# Tuning a minibinder against a Lentzea single-stranded DNA-binding protein

The target, a single-stranded DNA-binding protein from Lentzea or possibly one domain of it: MITVVGSVASEITYKHGEDGKTNAYFRLSSTERRYNTSIGDWEDGETLWLGISCWRKLADSVKTTLSKGDPVIVQGKLRMRHYEKDDQKRTAFNLDALHVGLDLSRVQSLGAAPVVEPRVGEDLAEEPIPF

The starting binder, 79 residues long: SLVRRRLFRAIKRFVRNSPRGRNYRPQLRERGGIFIVILPVRGVSRYEAHRHILRLAMALGDFVADNELDVDLDLKFEN

Predicted starting complex, target first:
Amino acid sequence: MITVVGSVASEITYKHGEDGKTNAYFRLSSTERRYNTSIGDWEDGETLWLGISCWRKLADSVKTTLSKGDPVIVQGKLRMRHYEKDDQKRTAFNLDALHVGLDLSRVQSLGAAPVVEPRVGEDLAEEPIPF
Amino acid sequence: SLVRRRLFRAIKRFVRNSPRGRNYRPQLRERGGIFIVILPVRGVSRYEAHRHILRLAMALGDFVADNELDVDLDLKFEN
């Protein structure tokens, strides 16, 4: 079971299998952050690229919810895939996702709406029901 | 057996060449026609451990493809 944090790096491919199972596939990019003592600040390190496969209900949700560029957290199992590209057999590891979520630490605020009012003299920020 | 030997040599090389890779002793088991790569990653965060296994997966996928090996691999880690 592997957890990876990154961004959706491709369009989402969605399809129905002949067995009725739905699949969603996208590329994920995950860039490590490193502290650079020479500049006293954090910088981007190695970027890992991997394929994410989602199935059934998760695939349906991914198709309707995620877009290229979205920040995500994915948890799943590494699986070796054999496939063909340009009439040549290829091998790669993909992550078969069990869980896919938005990385709220990197998402623009969804509940913070601009105060839309005629000219009255007070500003209100509307957010989801406060608790 | 020759395939197993080539594969394990590559695994050790990739692990040794990764950051802090000299601290990790990979194992290779064979079960039901599948090679199981075990990477015991210790003394690091879960985030770092997961990045090590992902890096190894990328390298092994390329190695298997480039050398046209007819193998199935499963990757596991322990921390």

The site lies on the target's strands. Ile2, Val4, Leu48, Leu50, Leu78, Met80 and Phe93 form a hydrophobic surface, accompanied by polar residues such as Thr3, Ser30, Glu32, Glu46 and His82. The binder meets them with helix 2 and strand 3.

Every structure and binding effect here is computed, not measured. Each design makes substitutions in the best binder so far, called the template, and is compared with it.

## 1. p.Pro40Ile and p.Phe77Leu

Together, p.Pro40Ile in strand 2 and p.Phe77Leu in strand 3 increase predicted affinity, and this design becomes the template. Position 40 has no lasting target contact either way, and Leu77 rests against target Ile2 as phenylalanine does. The benefit may be indirect: binder Arg55 gains a salt bridge to target Glu32, and binder Leu73 a backbone hydrogen bond to target Met80.

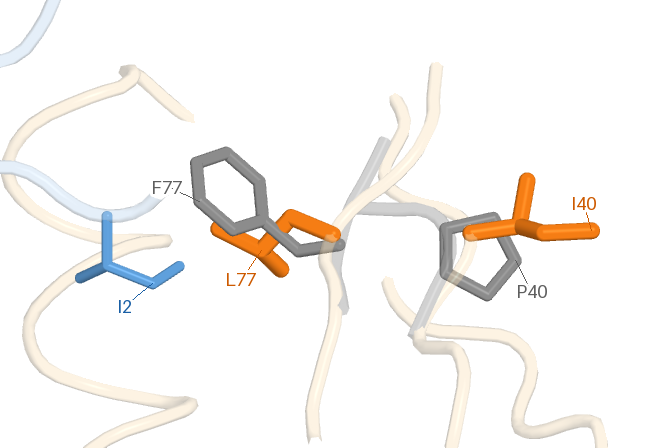
p.Phe77Leu and p.Pro40Ile with target Ile2, the old binder overlaid on the new pose; old side chains are gray, new ones orange and target residues blue. Each close-up shows one of several predicted models, with close polar atoms joined by dashes; the text follows the consensus of the predictions, so the two can differ.

## 2. p.Arg51Leu and p.Leu54Asn

With p.Arg51Leu and p.Leu54Asn in helix 2, predicted binding is far weaker. In the template, Arg51 hydrogen-bonds to target Ser30 and the Glu46 backbone, while Leu54 nestles among target Val4, Leu48, Leu50 and Leu78. The variant cannot be placed reliably, but losing those bonds and putting an amide in a greasy patch could both be costly.

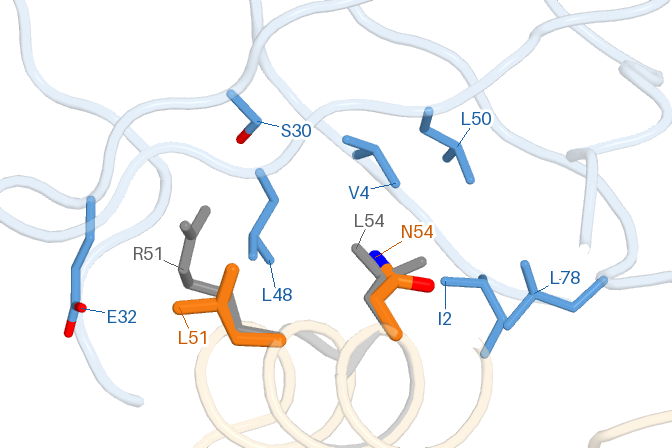
p.Arg51Leu and p.Leu54Asn overlaid on the template's pose, with target Val4, Ser30, Glu32, Leu48, Leu50 and Leu78.

## 3. p.Tyr47Arg, p.Glu48Tyr and p.Arg51Phe

The helix 2 substitutions p.Tyr47Arg, p.Glu48Tyr and p.Arg51Phe are predicted to be harmful together. Position 47 lets go of target Glu32, while Tyr48 finds target Arg33. Phe51 lies against target Ser30, Thr31, Glu32 and Leu48 but cannot make arginine's hydrogen bonds, one plausible cost among the three changes.

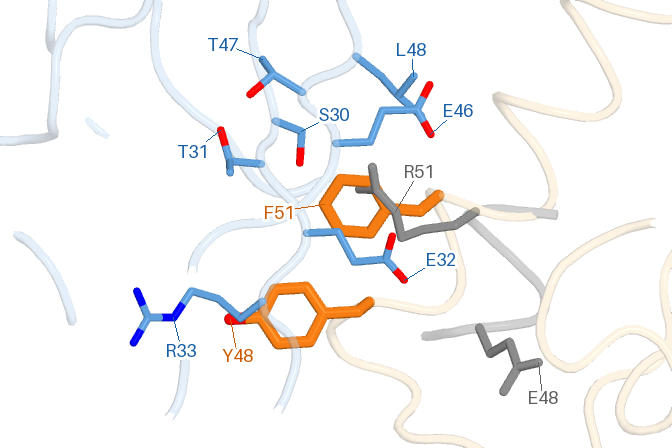
p.Arg51Phe and p.Glu48Tyr with target Ser30, Thr31, Glu32, Arg33 and Leu48.

## 4. p.Tyr47Phe and p.Leu60Ser

Pairing p.Tyr47Phe with p.Leu60Ser, both in helix 2, leaves predicted affinity about level. Position 47 trades target Glu32 for Val5, and position 60 only grazes the target before and after. The binder shifts, gaining helix contacts but losing strand 3 hydrogen bonds, which may cancel out.

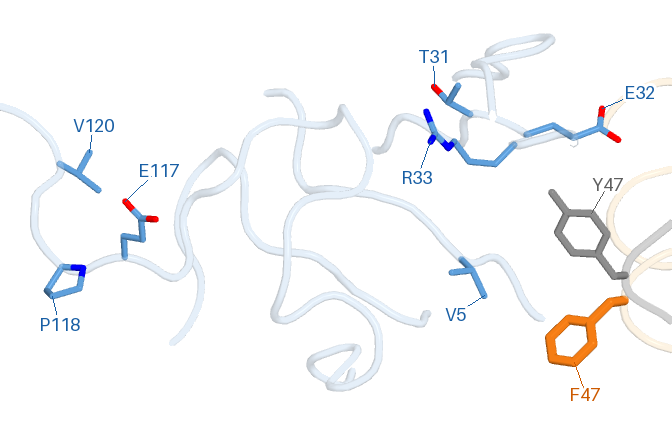
p.Tyr47Phe with target Val5, Thr31, Glu32 and Arg33.

## 5. p.Phe35Tyr

In strand 2, p.Phe35Tyr is predicted to be harmless, without being a gain. Neither ring keeps contact with the target, so the added hydroxyl has no evident partner there.

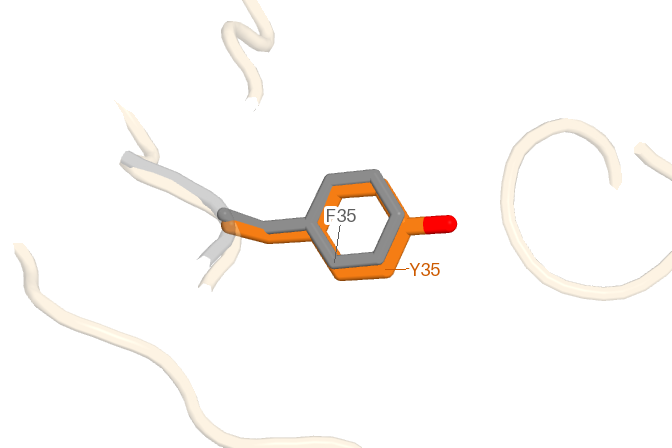
p.Phe35Tyr, with no target residue near enough to draw.

## 6. p.Arg46Leu, p.His50Leu and p.Gly61Ser

After p.Arg46Leu, p.His50Leu and p.Gly61Ser in helix 2, predicted binding is much the same. Position 46 stays out of the interface. Position 50 exchanges target Ile2 and Thr3 for hydrophobic contact with Val4 and Leu48, and the backbone of Ser61 bonds to target Thr91. As the pose moves, binder Arg51 loses target Ser30 but forms a salt bridge with Glu46, apparently an even trade.

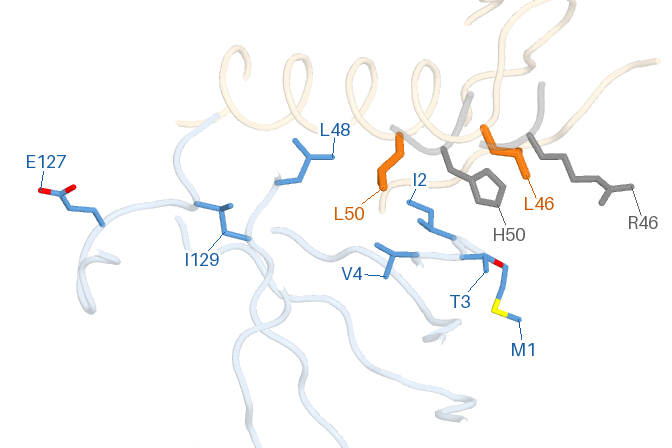
p.His50Leu and p.Arg46Leu with target Ile2, Thr3, Val4 and Leu48.

## 7. p.Ile53Val

Shortening a helix 2 side chain through p.Ile53Val makes little difference to predicted affinity. Valine still reaches target Ile2, and isoleucine's additional contact with target Leu78 seems dispensable.

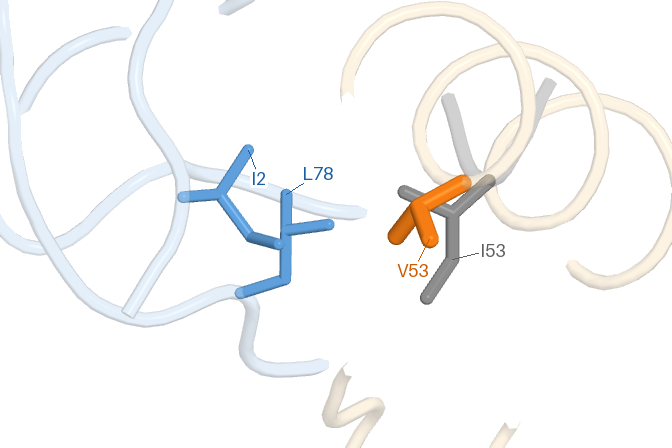
p.Ile53Val with target Ile2 and Leu78.

## 8. p.His50Asn and p.Arg51Leu

A design carrying p.His50Asn and p.Arg51Leu is about as likely to bind as the template, by the model. Asn50 keeps histidine's hydrogen bond to the target Thr3 backbone, whereas Leu51 retains none of arginine's contacts. New links from strand 3 to target Arg81 and His82 may compensate.

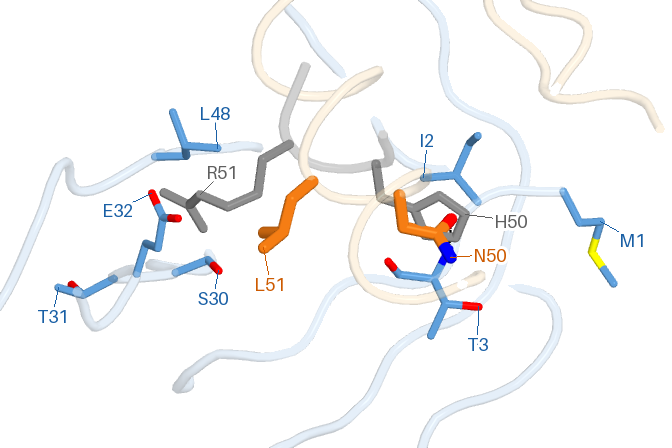
p.Arg51Leu and p.His50Asn with target Thr3, Ser30, Glu32 and Leu48.

## 9. p.Arg51Gln

On its own, p.Arg51Gln decreases predicted affinity. The shorter, neutral glutamine merely brushes target Ser30 and Glu32, and arginine's hydrogen bonds disappear. Binder Arg55 also loses its salt bridge to target Glu46.

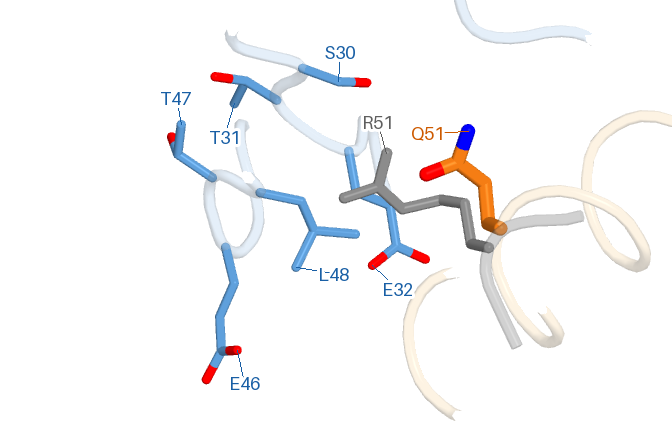
p.Arg51Gln with target Ser30, Glu32, Glu46 and Leu48.

## 10. p.Arg51Lys

With p.Arg51Lys, the modelled interface deteriorates sharply. Lysine keeps the positive charge and touches target Glu32, but makes no hydrogen bonds to Ser30 or Glu46. This suggests that charge cannot stand in for arginine's branched array of donors. The contacts do not explain why lysine fares worse than glutamine.

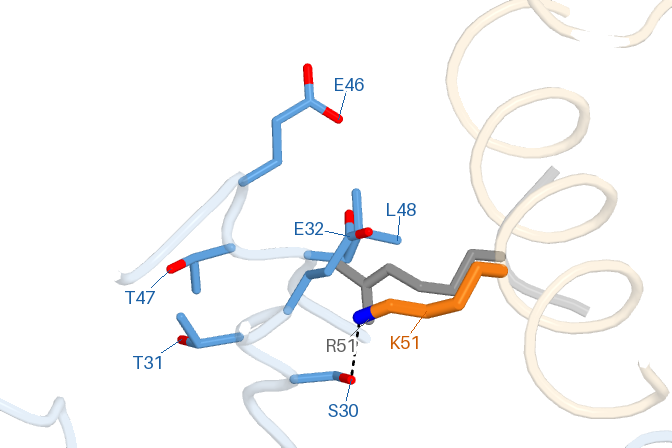
p.Arg51Lys with target Ser30, Glu32, Glu46 and Leu48.

## 11. p.Asp74Asn

The strand 3 substitution p.Asp74Asn is predicted to be neutral, so design 1 remains the template. Both side chains only skim target Arg79, and the charge appears to contribute little in this setting.

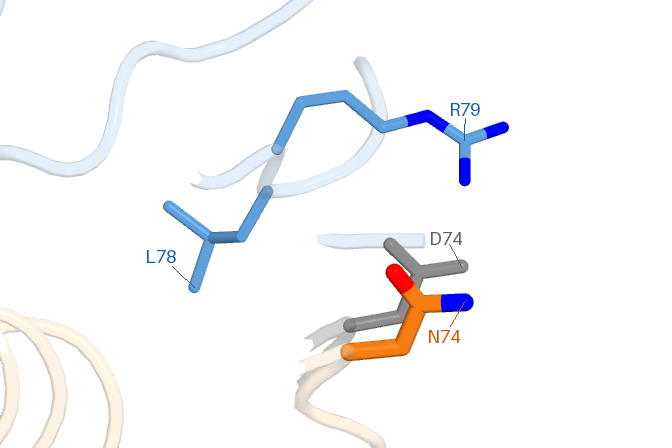
p.Asp74Asn with target Leu78 and Arg79.

## 12. p.His50Asn

Made alone, p.His50Asn is predicted to be helpful and is carried forward. The smaller amide keeps the bond to the target Thr3 backbone while releasing Ile2. Farther away, binder Asp72, Leu73 and Asp74 all engage target Arg81, a possible source of the gain. In design 8, this benefit probably masks the cost of losing binder Arg51.

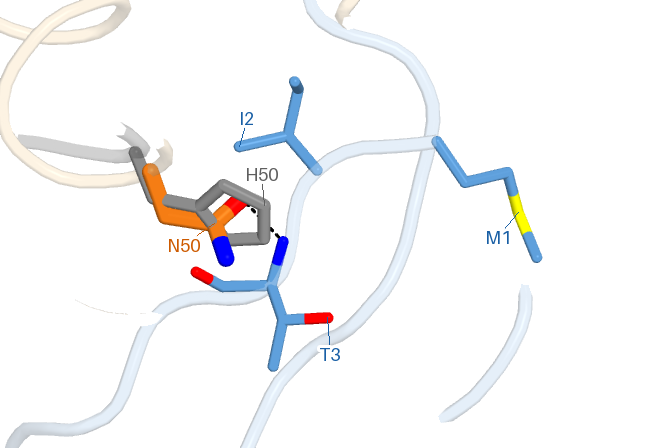
p.His50Asn with target Met1, Ile2 and Thr3.

## 13. p.Leu77Phe

Restoring the original residue with p.Leu77Phe makes predicted binding weaker. Either side chain contacts target Ile2, but strand 3 loses its new links to target Arg81. The larger ring may change how the strand sits in this template.

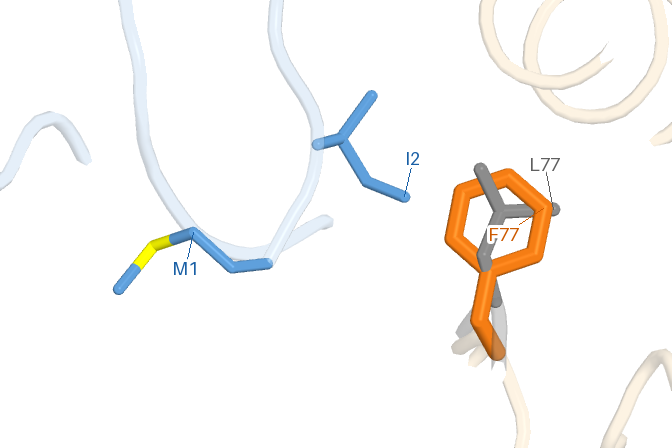
p.Leu77Phe with target Met1 and Ile2.

## 14. p.Ile53Tyr

With p.Ile53Tyr, predicted affinity decreases steeply. Tyrosine touches target Leu78 as well as Ile2, yet binder Asn50 loses its hold on target Thr3. Since valine is tolerated in design 7, the likely problem is bulk that displaces neighbouring contacts.

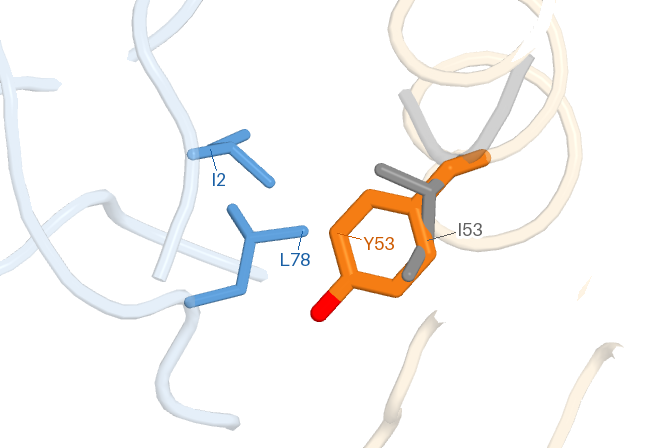
p.Ile53Tyr with target Ile2 and Leu78.

## 15. p.Ala10Arg, p.Asp70Tyr and p.Leu77Phe

When p.Ala10Arg, p.Asp70Tyr and p.Leu77Phe are combined, the modelled interface improves, giving a new template. In strand 3, Tyr70 lies against target Arg81 and His82, where aspartate scarcely reaches His82. Helix 2 also gains packing against target Met80 and Phe93. Position 10, in helix 1, stays clear of the target, and position 77 leaves target Ile2. The tyrosine is thus a plausible contributor, though its effect is not isolated.

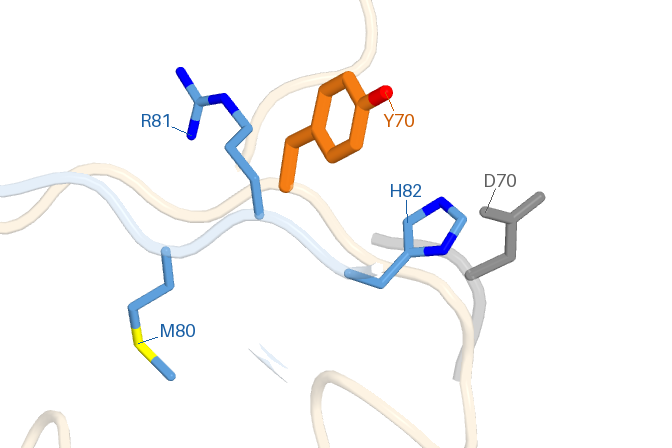
p.Asp70Tyr with target Met80, Arg81 and His82, the old binder overlaid on the new pose.

## 16. p.Arg55Trp, p.Met58Leu and p.Gly61Tyr

Changing helix 2 with p.Arg55Trp, p.Met58Leu and p.Gly61Tyr makes the design far less likely to bind, by the model. Trp55 touches target Glu46 and Leu48 but forfeits the salt bridges to Glu32 and Glu46. Leu58 keeps methionine's partners. Tyr61 reaches target Met80, which binder Ala57 and Leu60 no longer touch. Lost charge pairing and crowding may both matter.

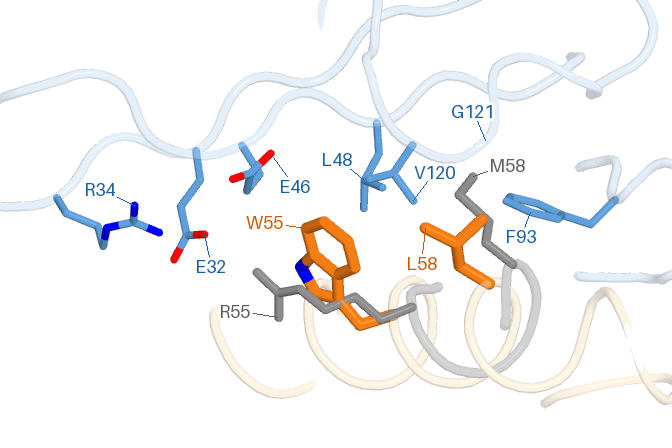
p.Met58Leu and p.Arg55Trp with target Glu32, Glu46, Leu48 and Phe93.

## 17. p.Arg4Glu, p.Ile38Thr and p.Tyr70Asp

The trio p.Arg4Glu, p.Ile38Thr and p.Tyr70Asp is predicted to be very harmful. Position 70 loses target Arg81 and His82, and the binder shifts. Positions 4 (helix 1) and 38 (strand 2) have no persistent target contact before or after, although they could affect the binder's own fold.

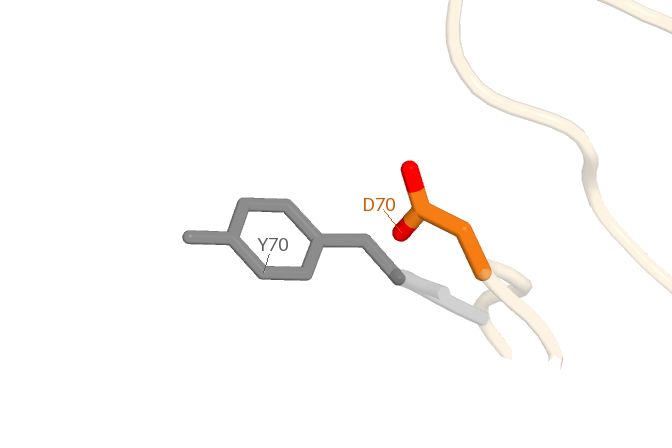
p.Tyr70Asp, with the old binder overlaid on the new pose and no target residue near enough to draw.

## 18. p.Gly61Ala and p.Tyr70Asp

With p.Gly61Ala and p.Tyr70Asp, predicted binding is weaker. Ala61 keeps the backbone bond to target Thr91 and adds contact with Phe93. Asp70 touches target Arg81 and hydrogen-bonds to His82, but these bonds may not replace the ring's packing. Binder Glu68 also loses its salt bridge to target Lys89. Either substitution could be responsible.

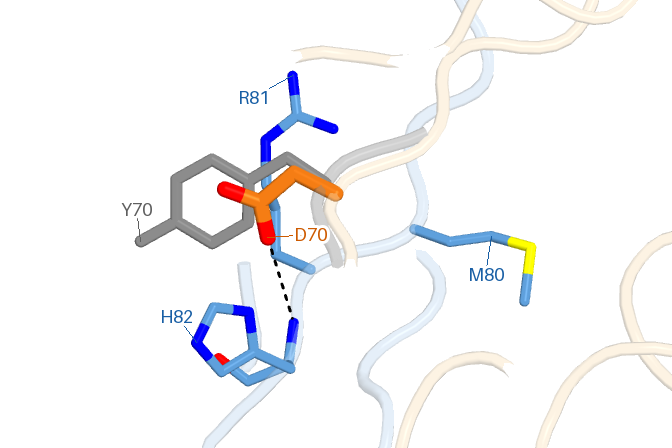
p.Tyr70Asp with target Met80, Arg81 and His82.

## What the predictions favor

The best binder overall is design 15: SLVRRRLFRRIKRFVRNSPRGRNYRPQLRERGGIFIVILIVRGVSRYEANRHILRLAMALGDFVADNELYVDLDLKFEN

It differs from the start by p.Ala10Arg, p.Pro40Ile, p.His50Asn and p.Asp70Tyr, and its predicted binding is far stronger, with a confidently modelled interface.

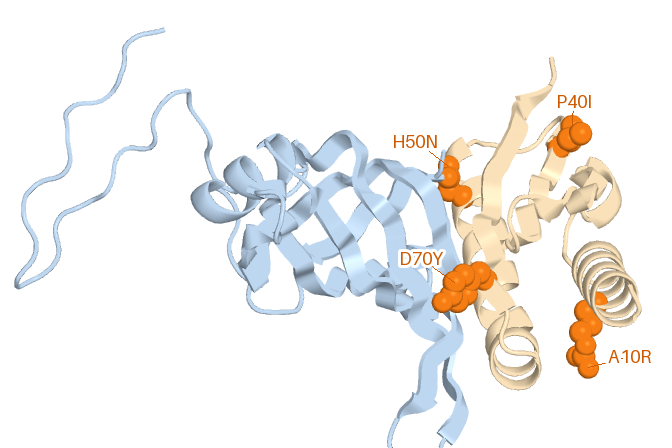
The final complex, with the target pale blue, the binder pale orange and side chains that differ from the start as orange spheres.

The predictions favor a helix that covers the target's hydrophobic surface with modest nonpolar side chains: binder Ile53, Leu54, Ala57, Met58, Leu60 and Val64. Beside them, they favor asparagine at position 50 for the target Thr3 backbone, arginine at 51 for target Ser30 and the Glu46 backbone, and probably arginine at 55 for the acidic side chains of target Glu32 and Glu46.

Strand 3 supplies the other half of the modelled interface. Binder Leu69, Val71 and Leu73 pair backbone to backbone with target His82, Met80 and Leu78, and tyrosine appears preferable to aspartate at position 70. The choice between leucine and phenylalanine at 77 is less settled, since the best design carries a residue that is unfavorable when introduced alone.

The predictions argue against lysine or glutamine at binder position 51 and a bulky ring at 53. More tentatively, because these come only in combinations, they also disfavor a polar residue at 54 and large aromatics at 55 and 61.